Engineer: The target is a DUF2283 domain-containing protein, possibly just one domain of it, and the binder is a nanobody of 113 residues.

Target sequence: MKIKYHYDSEVDAIAIEIDIKKSDITIELTEHILVDMTNDGKLAGLEILDASEELSKLFNRAVSKEEMKQLLCEIKPESANGYLLQFESPQKKQKAASVLIPLYQSPLASV

Starting nanobody: EVQLVESGGGVVQPGGSLRLSCVASRITSFRYSMAWYRQTPGNQRDWLATIRRHRGTHYADSVKGRFTVSRDNAKNTVYLQMNSLRPEDTALYYCRDKFYDYWGQGTLVTVSS

Structure prediction before any mutation:
């Protein structure tokens, strides 16, 4: 997917734009991860709060604000409603990934 | 592209208040992190406050408790409420779209007796 990644070091937040102009709803996946969706269920954007801490959890090590500025980010469809969010640290030659399921918040929602 | 237009600057006495506005002339890029900065002659722009797209305001220590940033997404507008103004708050005030790195042209605030 074509994305624009931005790390804001003054507030320690990641913003990712896919198609924010068409965002219809926002879903709070966690208190630190917010997802923007289109009305036809496509991912339009993503915001990660307390981003250096969240990425440190994902990489299982400390990630400094300076390293955050150098990260590469990629989002791929993983399933009908799931996305693979991948970060790469070129300097550390390390990748870390998480699966986002923004519409799948209820066990009763079947695909 | 986005053009950002600040307004609401003027002359105010110490202890006074002003509300600055920053309007995006296009409908789209304003939606992420927006910030306020100020600049005095001969100095670099100082960060004052940031408001994120989704909940979250952050302030420089020099203005915390006196300045409040807010937004109205329906109007593509960010506000800076400035209270308890001091002569050292005299500056040219800018808004910035931090995601796309667009700057406005600024609005002048003068705090003097």
């Amino acid at each position: 997917m074509k994305i624009k990644y931005h790390y804001d070091s003054e507030v320690d937040a990641i913003a990712i734009e896919i198609d924010i102009k068409k965002s219809d709803i926002t879903i709070e996946l966690t208190e630190h991860i917010l997802v923007d969706m289109t009305n036809d269920g496509k991912l339009a954007g993503l915001e990660i709060l307390d981003a250096s801490e969240e990425l440190s959890k994902l990489f299982n090590r400390a990630v400094s604000k300076e390293e955050m500025k150098q990260l590469l980010c990629e989002i791929k469809p993983e399933s009908a409603n799931g996305y693979l969010l991948q970060f790469e640290s070129p300097q550390k030659k390390q990748k870390a990934a998480s699966v986002l399921i923004p519409l799948y918040q209820s066990p009763l929602a079947s695909v | 592209e986005v053009q950002l237009v600040e307004s609401g600057g003027g002359v105010v006495q110490p202890g006074g208040s002003l509300r600055l506005s920053c309007v995006a002339s296009r409908i789209t890029s304003f939606r992420y992190s927006m910030a306020w900065y100020r600049q005095t002659p001969g100095n670099q722009r100082d960060w004052l406050a940031t408001i994120r797209r989704h909940r979250g305001t952050h302030y420089a220590d020099s203005v915390k408790g006196r300045f409040t940033v807010s937004r109205d997404n329906a109007k593509n507008t960010v506000y800076l409420q400035m209270n308890s103004l001091r002569p050292e708050d005299t500056a040219l005030y800018y808004c910035r779209d931090k995601f796309y790195d667009y700057w406005g042209q600024g609005t002048l605030v003068t705090v003097s007796s």

Where does the nanobody sit?

Analyst: Against a set of target strands and neighboring loops, where acidic side chains such as D8, E17 and D36 mix with nonpolar ones such as V11, A15 and L49. Numbering runs sequentially along each chain, with no antibody scheme. All structures and outcomes here are model predictions, untested by experiment.

Engineer: In the first trial, the binder's CDR3 residue K98 is replaced. It forms salt bridges with the target's D8 and E10 and a backbone hydrogen bond with H6. Is K98R a gain-of-affinity replacement?

Analyst: No, it reduces predicted affinity, and no reliable pose emerges. Arginine keeps the charge, so its longer reach and broader tip may fit these acids less well.

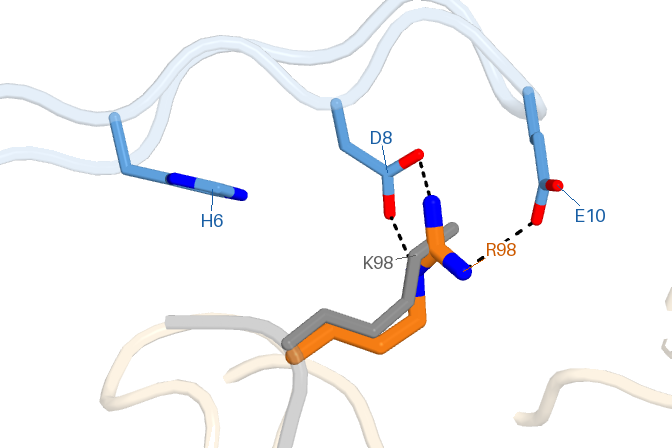
K98R beside target H6, D8 and E10, with the old side chain gray, the new one orange and target residues blue. The close-ups each come from a single predicted structure, whose polar contacts are dashed; the description keeps to bonds found in a majority of the models.

Engineer: The binder's Y100, also in CDR3, rests against target K4 and hydrogen-bonds to E17. Is Y100R likely to strengthen binding?

Analyst: No, it is predicted to weaken it, leaving the placement uncertain. Arginine could pair with E17, but it gives up the aromatic ring and may bring positive charge close to K4.

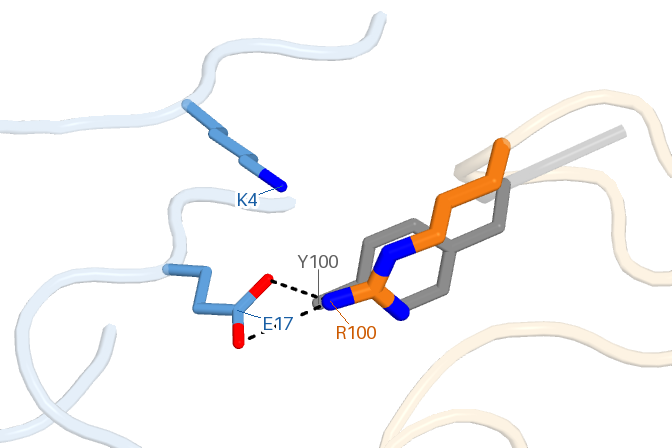
Y100R with target K4 and E17.

Engineer: Tell me if Y100F, at that same spot by K4 and E17, compromises binding.

Analyst: Yes, predicted binding is compromised, again without a dependable pose. Phenylalanine keeps the ring but lacks the hydroxyl. Taken together, these replacements suggest the position benefits from both, so Y100 stays.

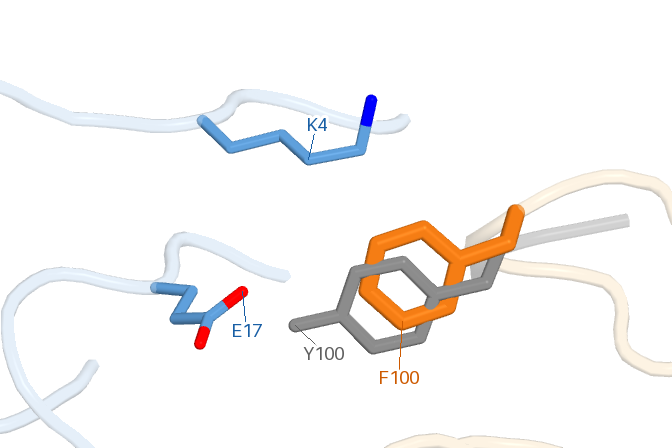
Y100F with target K4 and E17.

Engineer: In CDR2, the binder's R55 forms a salt bridge with target E28. What's the likely effect of R55Y?

Analyst: Likely a loss in binding, and the complex cannot be modelled with confidence. Tyrosine has no positive charge to offer E28, which may explain it. The starting nanobody is still the best design so far.

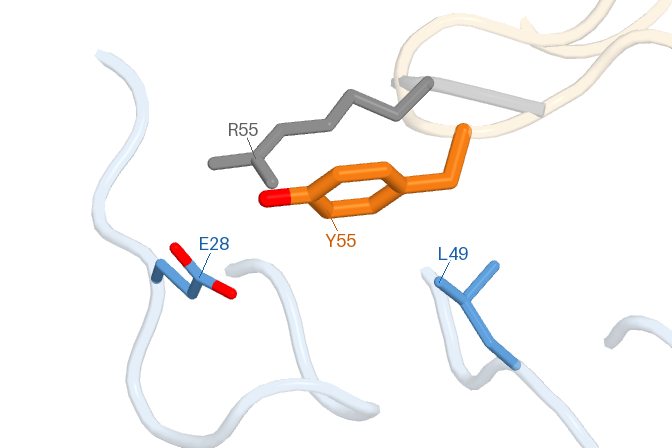
R55Y with target E28 and L49.

Engineer: The binder's F99 lies against target K4, H6, A15 and E17. Is F99L a gain-of-affinity replacement?

Analyst: Yes, predicted affinity improves. Leucine keeps those neighbors and adds Y5. Elsewhere, the binder's Y32 gains contact with target G45 and hydrogen bonds to D36 and the L46 backbone, while binder R52 leaves L49. A smaller nonpolar side chain may let the loops settle better on the strands. F99L carries forward.

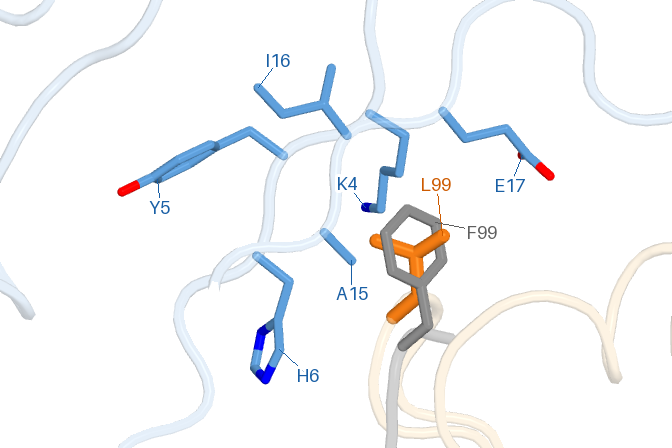
F99L with target K4, Y5, H6, A15, I16 and E17.

Engineer: In that design, the binder's CDR2 residue R53 touches target D36 and forms a salt bridge with it. Is R53K likely to strengthen binding?

Analyst: No, it is predicted to be about neutral. Lysine still touches D36 but drops the salt bridge, suggesting that this pairing is dispensable. R53 is retained.

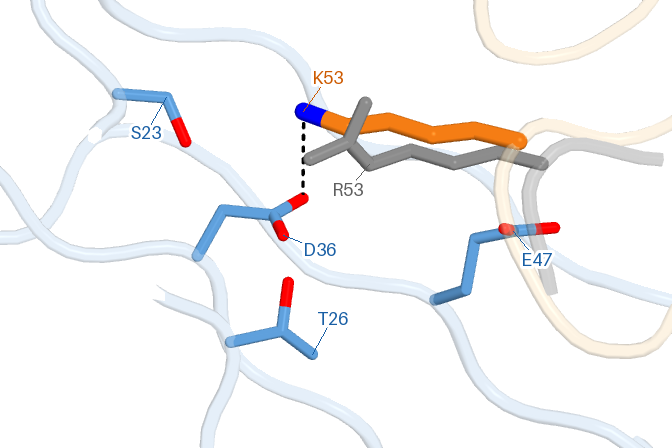
R53K with target S23, T26, D36 and E47.

Engineer: The binder's Y32, in CDR1, now contacts target A15, E17, I20, G45 and E47, and hydrogen-bonds to D36 and the L46 backbone. Tell me if Y32F compromises binding.

Analyst: Yes, severely, according to the prediction, and no convincing pose remains. Only the hydroxyl is removed, so its hydrogen bonding probably anchors the ring here.

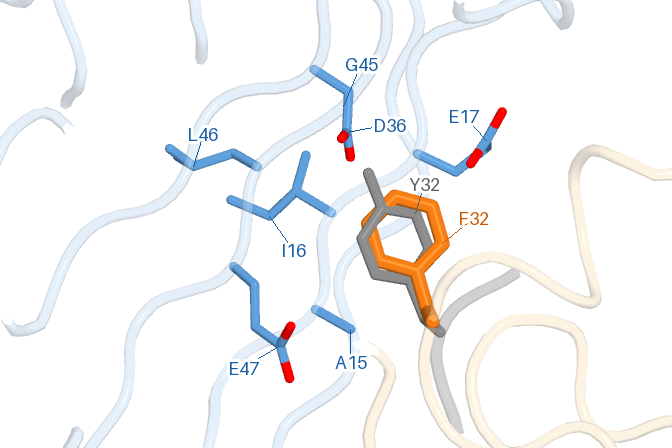
Y32F with target A15, I16, E17, D36, G45, L46 and E47.

Engineer: Nearby, the binder's F30 has no consistent contact with the target. What's the likely effect of F30N?

Analyst: Likely a gain in binding. Asparagine hydrogen-bonds to target E17, both through its side chain and by a backbone bond, and reaches the backbone of D19. Binder Y32 loses its bond to the L46 backbone, and framework Y37 its bond to E10. A small amide seems to suit this polar strand end well enough to outweigh those losses. F30N joins F99L in the best design so far.

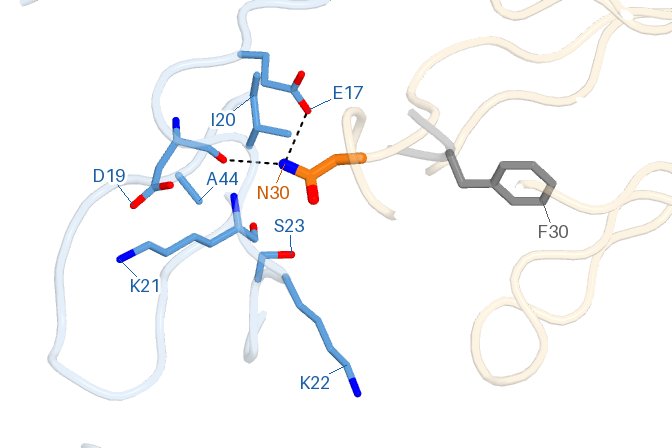
F30N, with the old binder laid onto the new pose, beside target E17, D19, I20, K21, K22, S23 and A44.

Engineer: The binder's G56, in CDR2, has no regular target partner either. Is G56R a gain-of-affinity replacement?

Analyst: No, predicted affinity falls sharply, and the pose becomes unreliable. The contacts don't explain why. The loop may need glycine's backbone freedom, or lack room for arginine.

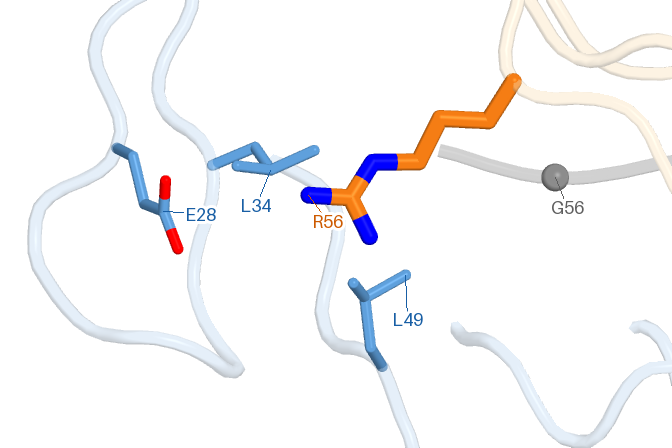
G56R with target E28, L34 and L49.

Engineer: Back at binder R53, with its salt bridge to target D36, is R53W likely to strengthen binding?

Analyst: No, it is expected to weaken it greatly, with no trustworthy placement. Lysine is tolerated without the salt bridge, so the likelier problem is a bulky, neutral ring replacing a flexible, positive chain beside an acid.

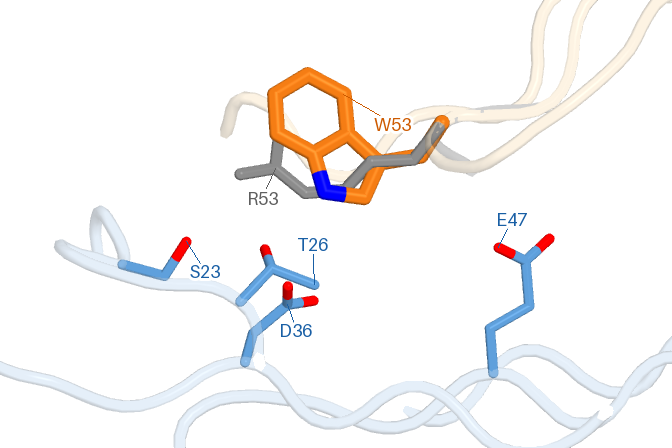
R53W with target S23, T26, D36 and E47.

Engineer: Binder Y32 currently lies against target A15, E17, D36, G45 and E47, still hydrogen-bonded to D36. Tell me if Y32K compromises binding.

Analyst: Yes, the predicted loss is large, and the model finds no firm pose. Lysine might seem suited to those acids, but like phenylalanine it cannot reproduce a flat ring tipped with a hydroxyl. That combination appears to matter, and Y32 stays.

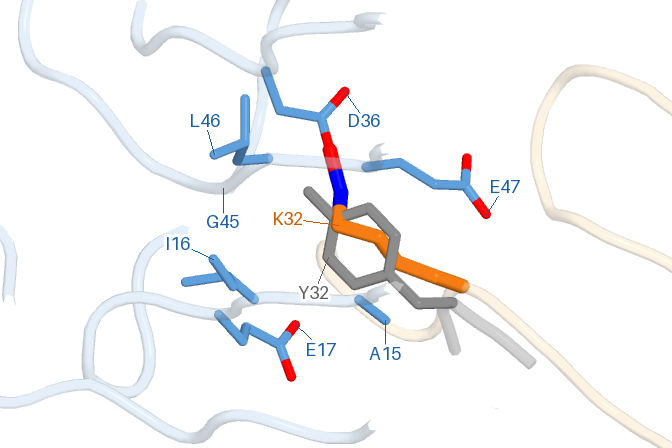
Y32K with target A15, I16, E17, D36, G45, L46 and E47.

Engineer: Next door, the binder's S33 hydrogen-bonds to target D8. What's the likely effect of S33V?

Analyst: Likely a gain in binding, though valine only grazes target H6 and A15. Binder K98, L99 and Y100 pick up packing against H6, Y5 and I20, respectively. Meanwhile K98 loses its backbone bond to H6 and its packing on D8, and R53 loses its salt bridge. The benefit may be indirect, with a small nonpolar residue letting CDR3 reseat. S33V is kept.

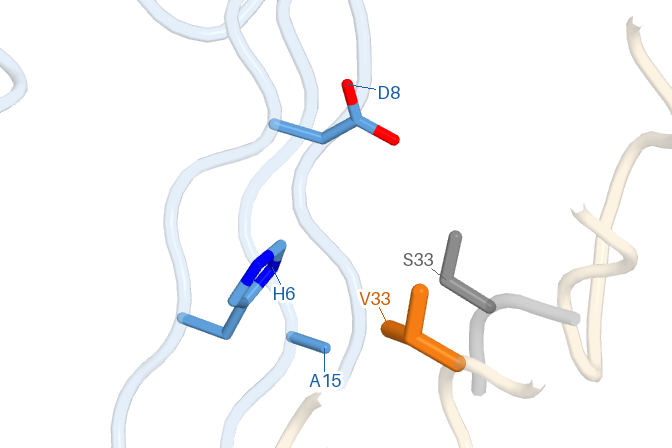
S33V with target H6, D8 and A15.

Engineer: The binder's R52, in CDR2, now forms salt bridges with target D8 and E47 and touches A13. Is R52M a gain-of-affinity replacement?

Analyst: Yes, modelled affinity improves despite the lost salt bridges. Methionine nestles against target V11, A13 and E47. Binder V33 settles on H6, T50 meets V11 and R53 regains its bridge to D36, although Y32 leaves E47. A flexible nonpolar chain probably suits the V11 and A13 patch better than a charge that is costly to strip of water. R52M carries forward.

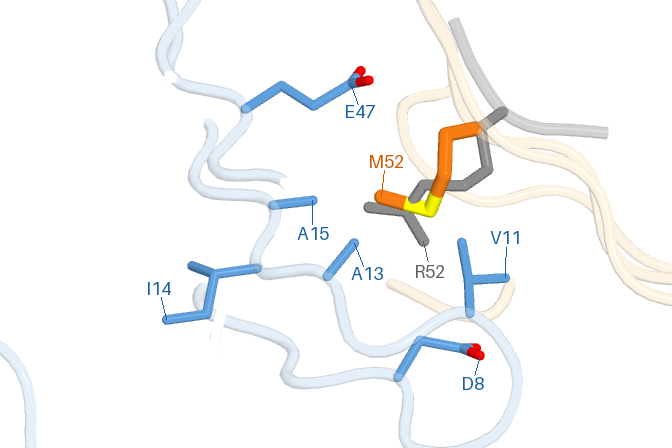
R52M with target D8, V11, A13, I14, A15 and E47.

Engineer: Binder L99 now sits against target K4, Y5 and H6. Is L99R likely to strengthen binding?

Analyst: No, it is predicted to weaken it drastically, and no clear pose survives. Arginine probably packs poorly here and may be repelled by K4. Of the residues tried, compact, nonpolar leucine fares best, and it stays.

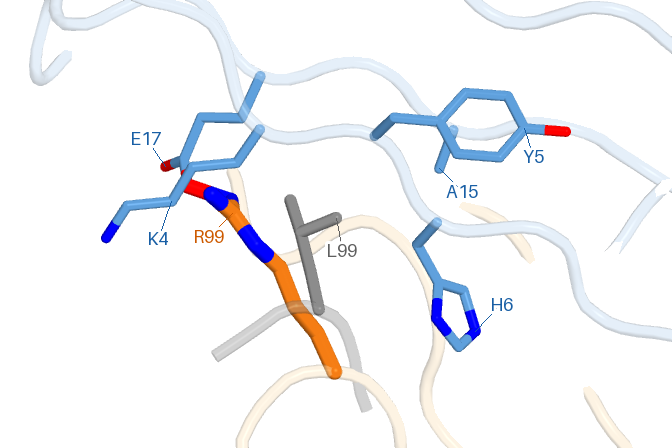
L99R with target K4, Y5, H6, A15 and E17.

Engineer: The binder's H58, in CDR2, leans on target E10 and V11. Tell me if H58G compromises binding.

Analyst: It doesn't; it strengthens predicted binding. Glycine only brushes those residues, so the contacts don't account for the gain. Removing the ring might relieve crowding against this target loop. H58G enters the best design so far.

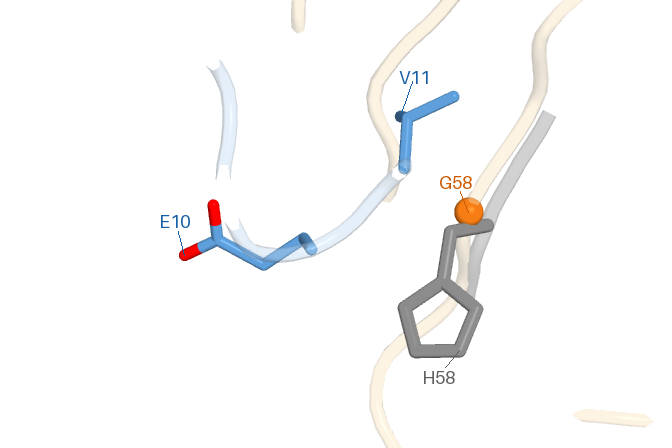
H58G with target E10 and V11.

Engineer: Binder V33 rests on target H6. What's the likely effect of V33A?

Analyst: Likely no real change in binding. Alanine makes only faint contact with H6, and binder M52 slips off V11. Valine's earlier advantage may therefore owe more to replacing the polar serine than to its own bulk. V33 is retained.

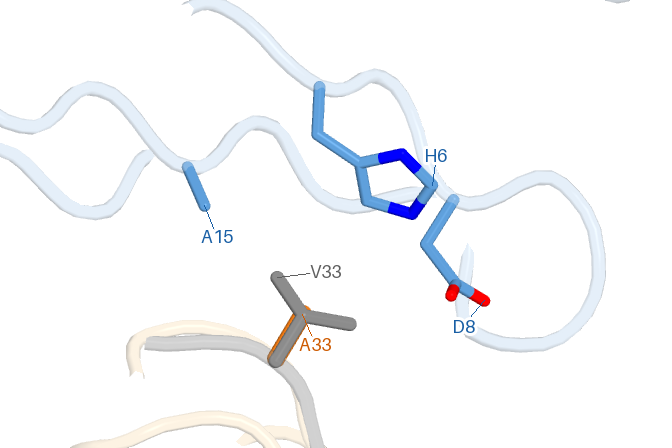
V33A with target H6, D8 and A15.

Engineer: Which design comes out best overall?

Analyst: The one carrying F30N, S33V, R52M, H58G and F99L. It is predicted to bind far better than the starting nanobody, with a confidently modelled interface.

Final nanobody: EVQLVESGGGVVQPGGSLRLSCVASRITSNRYVMAWYRQTPGNQRDWLATIMRHRGTGYADSVKGRFTVSRDNAKNTVYLQMNSLRPEDTALYYCRDKLYDYWGQGTLVTVSS

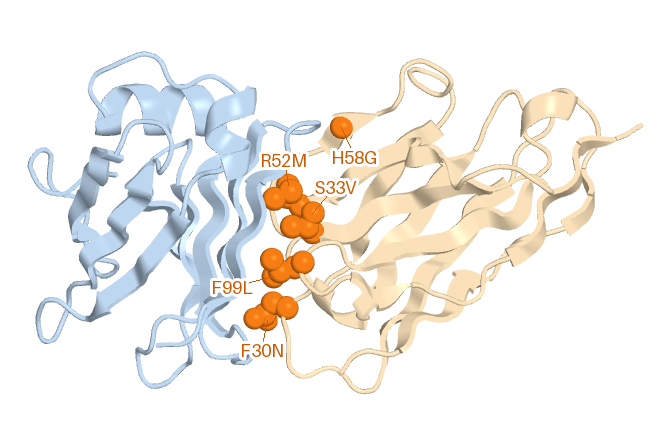
The whole final complex, with the target pale blue, the binder pale orange and the side chains that differ from the start as orange spheres.

Engineer: So what does this target want from a binder?

Analyst: The predictions favor precisely placed polar groups along with modest nonpolar packing. In CDR1, they favor tyrosine at 32, lying over target A15 and G45 and bonding to D36. Asparagine at 30 bonds to E17 and, in the final model, the backbone of K21 and S23. Position 33 suits a small nonpolar residue.

In CDR2, they favor methionine at 52 over target V11, A13 and A15, arginine or lysine at 53 beside D36, arginine at 55 for E28, and glycine at 56 and 58. Binder H54 also contacts T26, L34, D36 and E47, though no trial tests it. In CDR3, they favor lysine at 98 for D8 and E10, leucine at 99 against K4, Y5 and H6, and tyrosine at 100 bonding to E17.

They argue against removing either tyrosine's hydroxyl, putting the aromatic rings tried at 53 or 55, or adding positive charge simply because the site has many acids. Lysine at 32 and arginine at 56, 99 or 100 all lower predicted binding, while trading the charge at 52 for methionine raises it.